Engineer: The target is Sm protein F, from Opisthokonta: MPDFPVNPKPFLQQQIGKKVLIRLKWGLEYKGFLVSTDSYMNFQLANTEEIQDGKSNGTLGEVFIRCNNVLYLRELNEEE

The starting minibinder is: PPPLTLDDLRERLRATFADLRARGLTEISEAEFEEVFAEFAARYEGRLVDFDEILLAVLQSTEEIQTAEQFREFLRRQGDYYEEEGRRALRAAQ

Predicted starting complex, target first:
């Protein structure tokens, strides 16, 4: 059986500096490098691409994402 | 912002899994989600549990939570863990 994290904060700390995808409500996604996170699941991303319904809306430098809009997040590899 | 309630957690997770289902990224059906969450809710309703942390734990673990049984086990582990953390935080504030 896979090991599930008991405390998610160490897992997110391991993601600092890595490229992540954050899926938000209404088909909105951000791909960028995770700069920081807090205990309320607010995220600061750098070199961030905004994607709406699968279509890129271009690159935004630094983006701050409020926790109430997040549906999930995952790590991306370099090709994603 | 006020701490999440059980109802808040349910609505947030329902939205997440609905999106995952629409994208073909979970094996958990709507019926299975409701059954698993109802079991979780019955266990923790009225108890001091940090539902904000449980939300965070699930939202970053969706790739690992693929079946209803995995979801049930994950929620149980998080509920037990963050109930203890909630009690500890309350005592420290007093």
């Amino acid at each position: 059986m896979p090991d599930f994290p008991v405390n998610p904060k160490p897992f997110l700390q391991q993601q600092i500096g890595k490229k992540v995808l954050i899926r938000l409500k209404w088909g909105l996604e951000y791909k960028g490098f995770l700069v920081s996170t807090d205990s309320y699941m607010n995220f600061q991303l750098a070199n961030t691409e905004e994607i709406q319904d699968g279509k890129s809306n271009g690159t935004l430098g630094e983006v701050f994402i409020r926790c109430n809009n997040v549906l999930y997040l995952r790590e991306l590899n370099e090709e994603e | 912002p006020p701490p999440l309630t059980l109802d808040d957690l349910r609505e947030r997770l329902r939205a997440t899994f609905a999106d995952l289902r629409a994208r073909g990224l979970t094996e958990i059906s709507e019926a299975e989600f409701e059954e698993v969450f109802a079991e979780f809710a019955a266990r923790y309703e009225g108890r001091l549990v940090d539902f904000d942390e449980i939300l965070l734990a699930v939202l970053q673990s969706t790739e690992e939570i693929q079946t209803a049984e995995q979801f049930r086990e994950f929620l149980r582990r998080q509920g037990d863990y963050y109930e203890e953390e909630g009690r500890r935080a309350l005592r420290a504030a007093q």

Analyst: All structures here are computed rather than measured, so every effect on binding is a prediction.

Engineer: What does L59I do in the binder's helix 3?

Analyst: Predicted affinity increases, making this the incumbent. Isoleucine keeps the backbone hydrogen bond with target Leu73 and the packing on Leu71 and Tyr72, while trading Val70 for Met41. Its branched shape may suit this hydrophobic surface better.

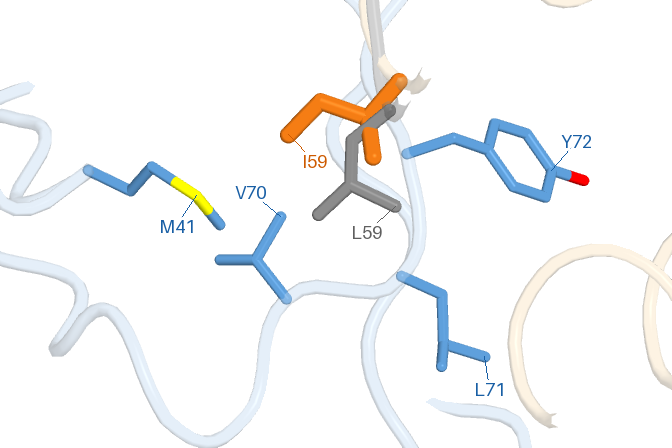
L59I beside target Met41, Val70, Leu71 and Tyr72, with the old side chain gray, the new one orange and target residues blue. The close-ups each come from a single predicted structure, whose polar contacts are dashed; some don't hold up in repeat predictions, and the text doesn't count them.

Engineer: And R23K in helix 1, with Q60E and E63D in helix 3?

Analyst: That candidate comes out behind in the prediction. Binder Lys23 loses arginine's salt bridge to target Glu29 and hydrogen bond to Tyr72. Binder Asp63 still pairs with target Arg74, while Glu60 puts a charge against the target's nonpolar Phe11 and Leu12. The burial could be costly, but no change is isolated.

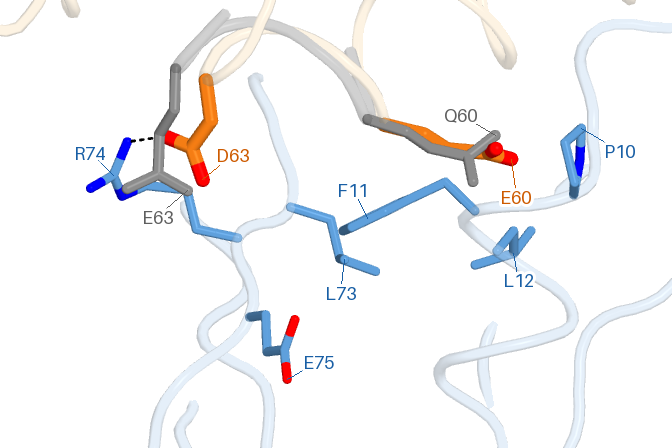
Q60E and E63D near target Phe11, Leu12 and Arg74.

Engineer: What about D19N and R23S, both in helix 1?

Analyst: Predicted affinity decreases sharply, and no reliable pose emerges. In the incumbent, binder Asp19 and Arg23 form salt bridges with target Arg23 and Glu29, respectively. Neutralizing both plausibly removes important anchors.

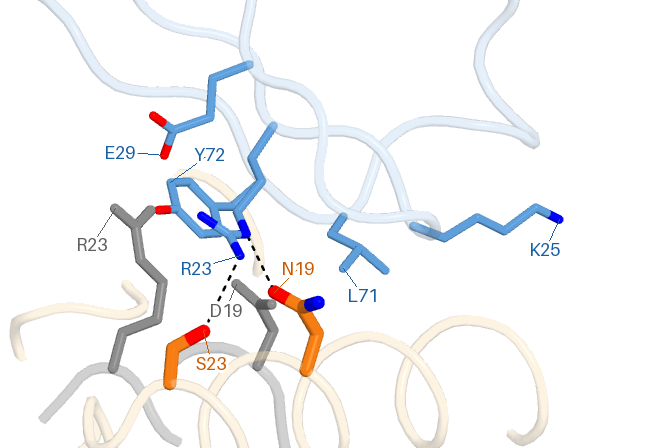
D19N and R23S with target Arg23, Glu29 and Tyr72.

Engineer: How does Q60V fare in helix 3?

Analyst: It comes out far ahead in the prediction and becomes the incumbent. Valine retains glutamine's contacts with target Phe11 and Leu12 and adds Pro8. This patch probably prefers a hydrocarbon to an amide that needs hydrogen-bond partners.

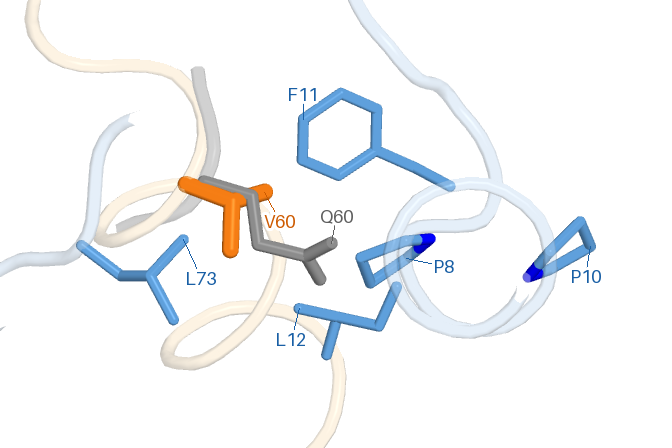
Q60V beside target Pro8, Phe11 and Leu12.

Engineer: Suppose we combine R12K and D19L in helix 1 with L56I in helix 3.

Analyst: Predicted affinity decreases steeply, leaving the pose uncertain. Before the changes, binder Arg12 hydrogen-bonds to the backbone of target Cys67 and Val70, binder Asp19 pairs with target Arg23, and binder Leu56 rests on target Pro8, Leu12 and Met41. Leucine cannot replace a salt bridge, though any of these changes could contribute.

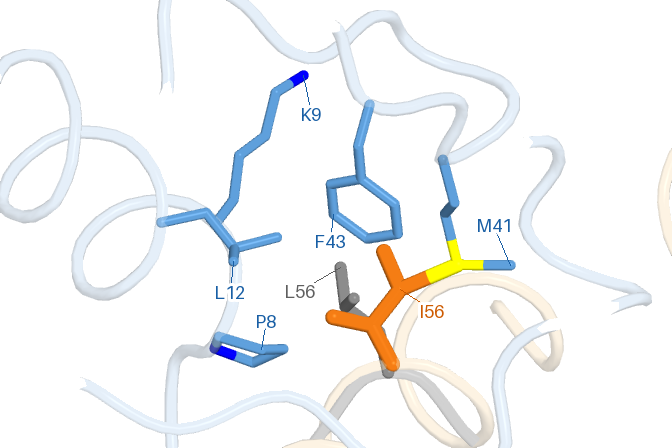
L56I with target Pro8, Leu12 and Met41.

Engineer: What happens with A57S and T62V in helix 3?

Analyst: The pair comes out ahead in the prediction and is carried forward. Serine sits against target Pro8, as alanine does. Valine settles onto target Tyr72, which threonine only grazes. Replacing a hydroxyl with a methyl may favor that aromatic contact, but the pair shares the credit.

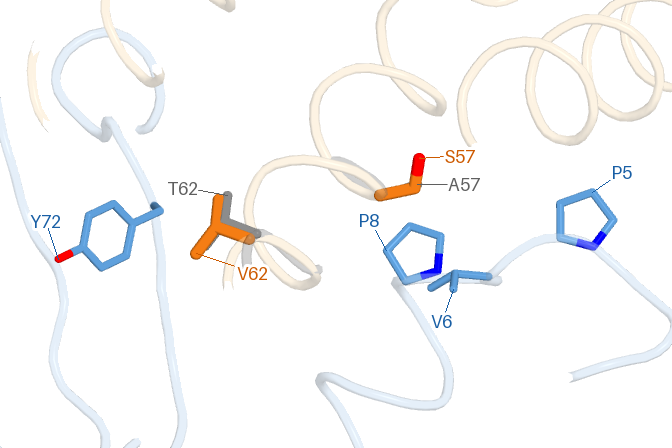
A57S and T62V near target Pro8 and Tyr72.

Engineer: Does Q78M in helix 4 make a difference?

Analyst: Predicted affinity is essentially unchanged, so the incumbent stays. Methionine still touches target Val6 but gives up glutamine's hydrogen bond to its backbone and the contact with Pro5. New packing elsewhere, including binder Leu55 on target Met41, may compensate.

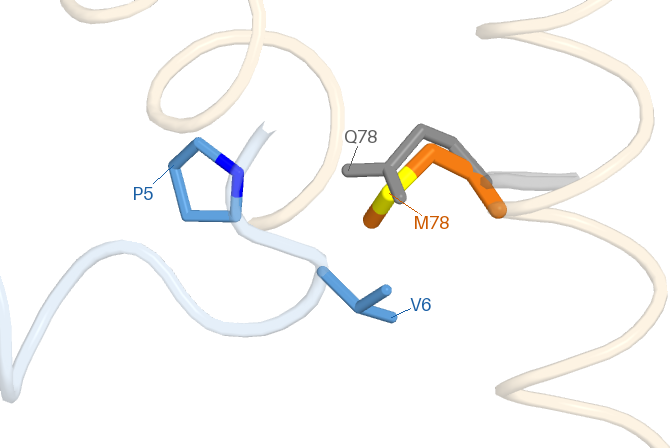
Q78M beside target Pro5 and Val6.

Engineer: And F74E, in the same helix?

Analyst: It comes out behind in the prediction. Phenylalanine lies against target Val6, whereas glutamate hardly reaches it, and binder Gln78 loses its packing there too. A carboxylate seems a poor substitute for a ring beside this nonpolar residue.

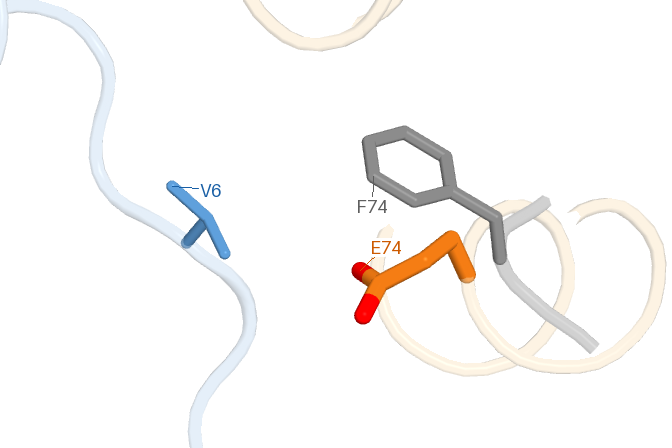
F74E next to target Val6.

Engineer: What does T16A do in helix 1?

Analyst: Predicted affinity decreases. Alanine still contacts target Leu71 but lacks the hydroxyl that hydrogen-bonds to its backbone. That bond appears valuable, since new contacts elsewhere, including a salt bridge from binder Glu63 to target Arg74, do not make up the loss.

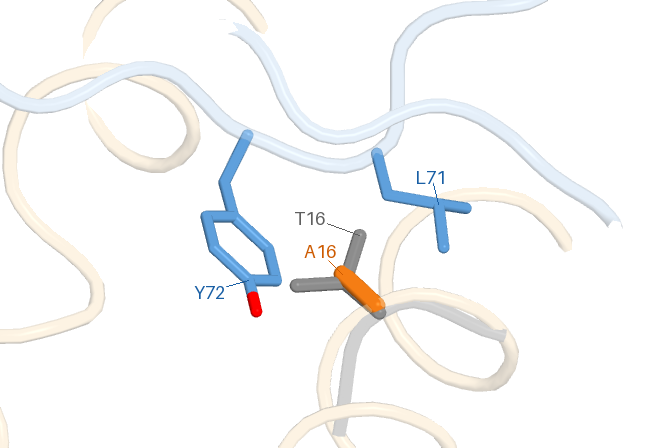
T16A with target Leu71 and Tyr72.

Engineer: How about R23K, E63N and Y82M, across helices 1, 3 and 4?

Analyst: Predicted affinity increases, and all three enter the incumbent. Binder Asn63 stays against target Arg74 and adds a hydrogen bond to the backbone of Glu75. Binder Lys23 gives up arginine's bonds to target Glu29 and Tyr72, while binder Met82 has no lasting contact where tyrosine skims target Val6 through Pro8. Binder Arg12 also shifts from target Cys67 and Asn68 toward Lys25. The new hydrogen bond may help, but its share is unknown.

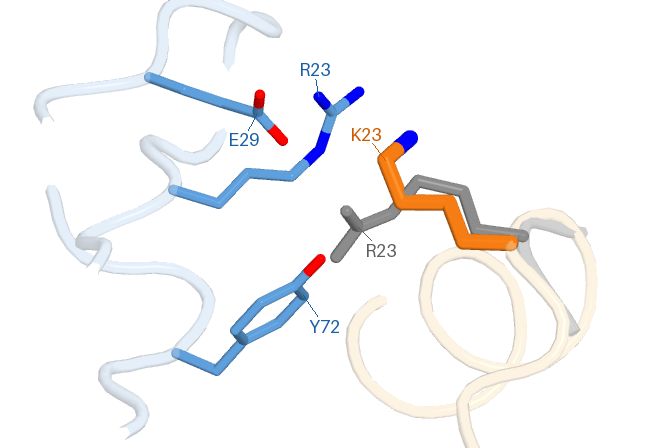
R23K with target Arg23, Glu29 and Tyr72, the old binder laid onto the new pose.

Engineer: What about T16Y in helix 1?

Analyst: It comes out far behind in the prediction, without a dependable pose. Threonine fits against target Leu71 and Tyr72 while bonding to the Leu71 backbone. Tyrosine is probably too bulky, with its hydroxyl too distant to do the same job.

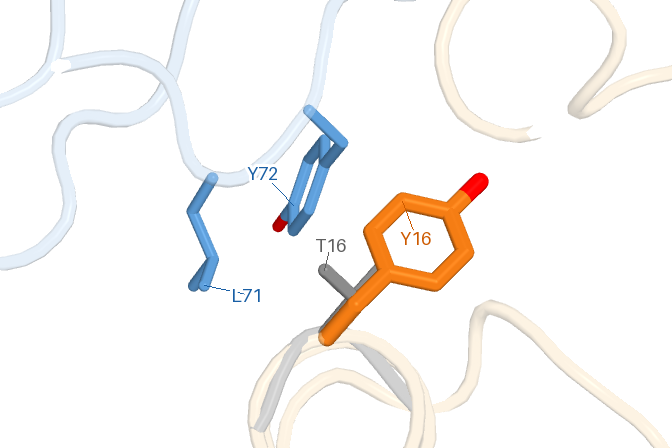
T16Y laid onto the earlier design's pose, with target Leu71 and Tyr72.

Engineer: And E53Q in helix 3?

Analyst: It comes out level in the prediction and is not kept. Glutamine rests on target Pro8, which glutamate merely brushes, and binder Gln78 gains a hydrogen bond to the backbone of target Pro5. The charge here seems dispensable.

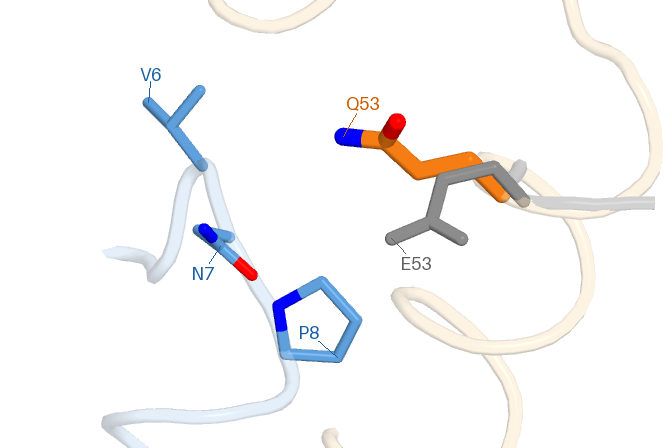
E53Q near target Val6, Asn7 and Pro8.

Engineer: What if helix 1 takes R12V, T16I and D19T together?

Analyst: Predicted affinity decreases greatly, and the binder has no well-defined placement. The original residues supply, in order, packing on target Lys25, the hydrogen bond to Leu71, and bonds to Arg23 and Tyr72. Losing so much polar anchoring at once is a likely cause.

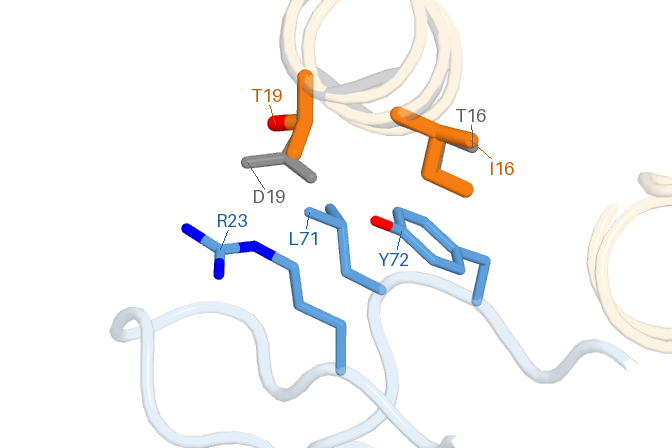
D19T and T16I laid onto the earlier design's pose, with target Arg23, Leu71 and Tyr72.

Engineer: How does D19Q do alone in that helix?

Analyst: The candidate comes out far behind in the prediction. Glutamine hydrogen-bonds to target Arg23 and touches Leu71, but aspartate's salt bridge and its contacts with Tyr72 disappear. A longer, neutral amide apparently cannot stand in for the short carboxylate.

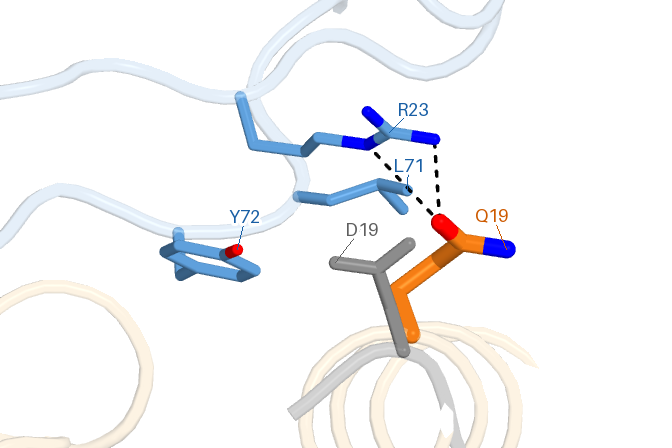
D19Q beside target Arg23, Leu71 and Tyr72.

Engineer: And D19E and K23R in helix 1, plus N63E in helix 3?

Analyst: There is a large decrease in predicted affinity. Binder Glu19 keeps the salt bridge to target Arg23 but loses Tyr72. Binder Arg23 regains target Glu29, while binder Glu63 loses the hydrogen bond to target Glu75. Side-chain length may matter alongside charge at binder position 19, although the other changes cloud that reading.

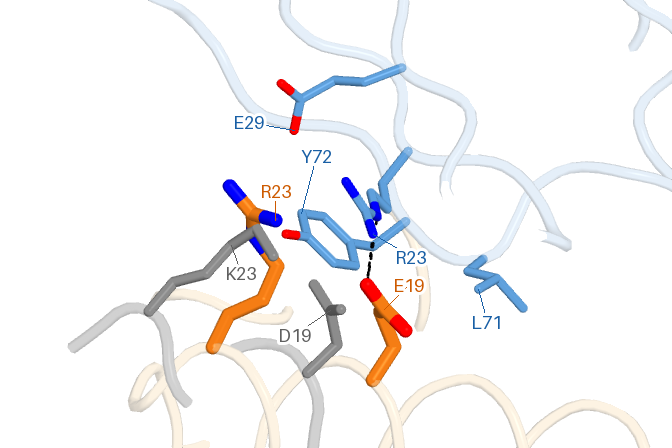
D19E and K23R with target Arg23, Glu29 and Tyr72.

Engineer: What does V60F do in helix 3?

Analyst: Predicted affinity holds about steady, and valine stays. In the incumbent, valine touches target Leu12; phenylalanine also reaches Pro8, Phe11, Phe43 and Leu73. Other contacts rearrange, with binder Ser57 leaving target Pro8. The patch seems to accept a larger hydrophobic group without rewarding it.

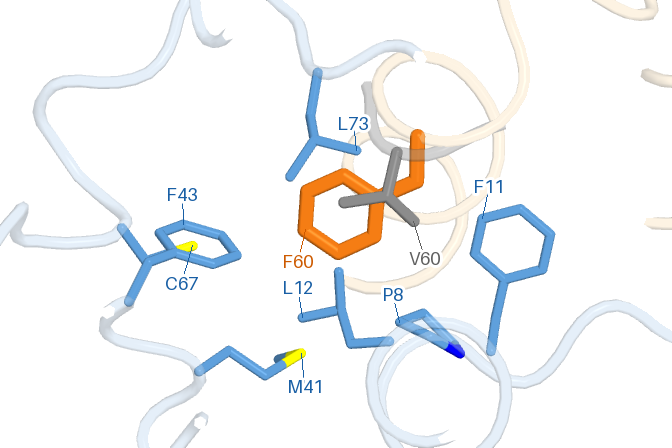
V60F among target Pro8, Phe11, Leu12, Phe43 and Leu73.

Engineer: And E73I in helix 4?

Analyst: The prediction puts it roughly even with the incumbent, which remains. Glutamate only grazes target Phe4, and isoleucine makes no persistent contact. Binder Arg77 gains a salt bridge to target Asp3, without evident benefit. The changed position looks peripheral.

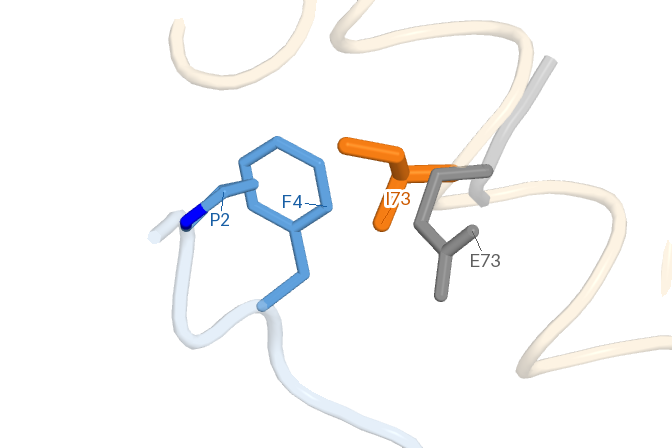
E73I with target Pro2 and Phe4.

Engineer: What about T16V, I59W and Q78L, in helices 1, 3 and 4?

Analyst: Together they come out far behind in the prediction. Binder Val16 keeps its packing but loses the hydrogen bond to target Leu71. Binder Trp59 reaches target Phe43 but loses the backbone pairing with Leu73. Binder Leu78 forfeits the hydrogen bond to target Val6 and scarcely touches it. Hydrophobic contact probably cannot repay these combined losses.

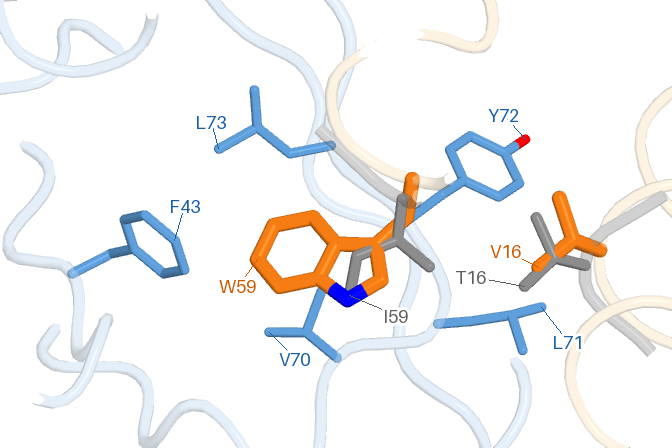
I59W and T16V with target Phe43, Leu71, Tyr72 and Leu73.

Engineer: How does D19L fare by itself in helix 1?

Analyst: Predicted affinity decreases sharply. Leucine leans on target Arg23 but loses the salt bridge and the contacts with Leu71 and Tyr72. Binder Thr16 also loses its packing on target Leu71, suggesting that aspartate helps seat the helix.

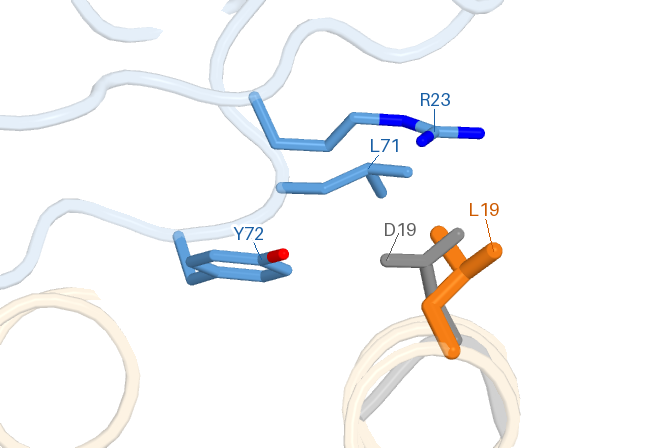
D19L beside target Arg23, Leu71 and Tyr72.

Engineer: Which design is best overall?

Analyst: The incumbent carrying R23K, A57S, L59I, Q60V, T62V, E63N and Y82M comes out far ahead of the start in the prediction, with a confidently modelled interface.

Its sequence is: PPPLTLDDLRERLRATFADLRAKGLTEISEAEFEEVFAEFAARYEGRLVDFDEILLSVIVSVNEIQTAEQFREFLRRQGDYMEEEGRRALRAAQ

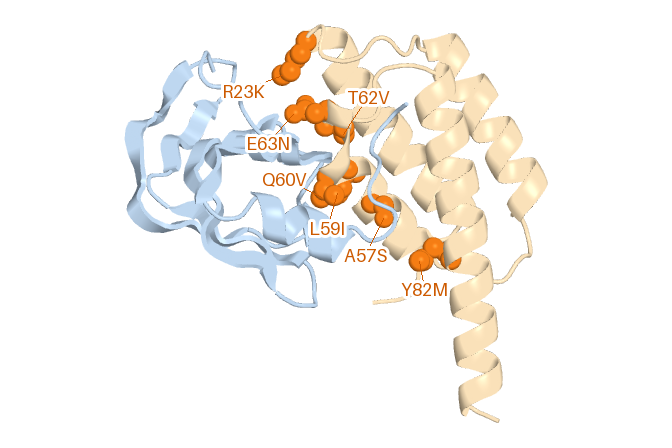
The whole final complex, target pale blue and binder pale orange, with side chains that differ from the start as orange spheres.

Engineer: What does this target want from a binder?

Analyst: The predictions favor short polar anchors on helix 1. Binder Thr16 hydrogen-bonds to the backbone of target Leu71, while binder Asp19 engages target Arg23 and Tyr72.

On helix 3, they favor hydrophobic packing. Binder Ile59 lies along target Val70 to Tyr72, its backbone paired with Leu73. Binder position 60 suits valine or phenylalanine near target Leu12. Binder Val62 against target Tyr72 and binder Asn63 bonded to target Glu75 also fit, though both arrive with other changes. On helix 4, binder Phe74 covers the target's nonpolar N-terminal stretch, while binder positions 53, 73 and 78, on helices 3 and 4, tolerate the single changes tried.

The predictions argue against neutralizing binder Asp19, removing the hydroxyl or adding bulk at Thr16, putting a polar side chain at position 60, or replacing Phe74 with an acid. Extra contacts alone do not ensure higher predicted affinity.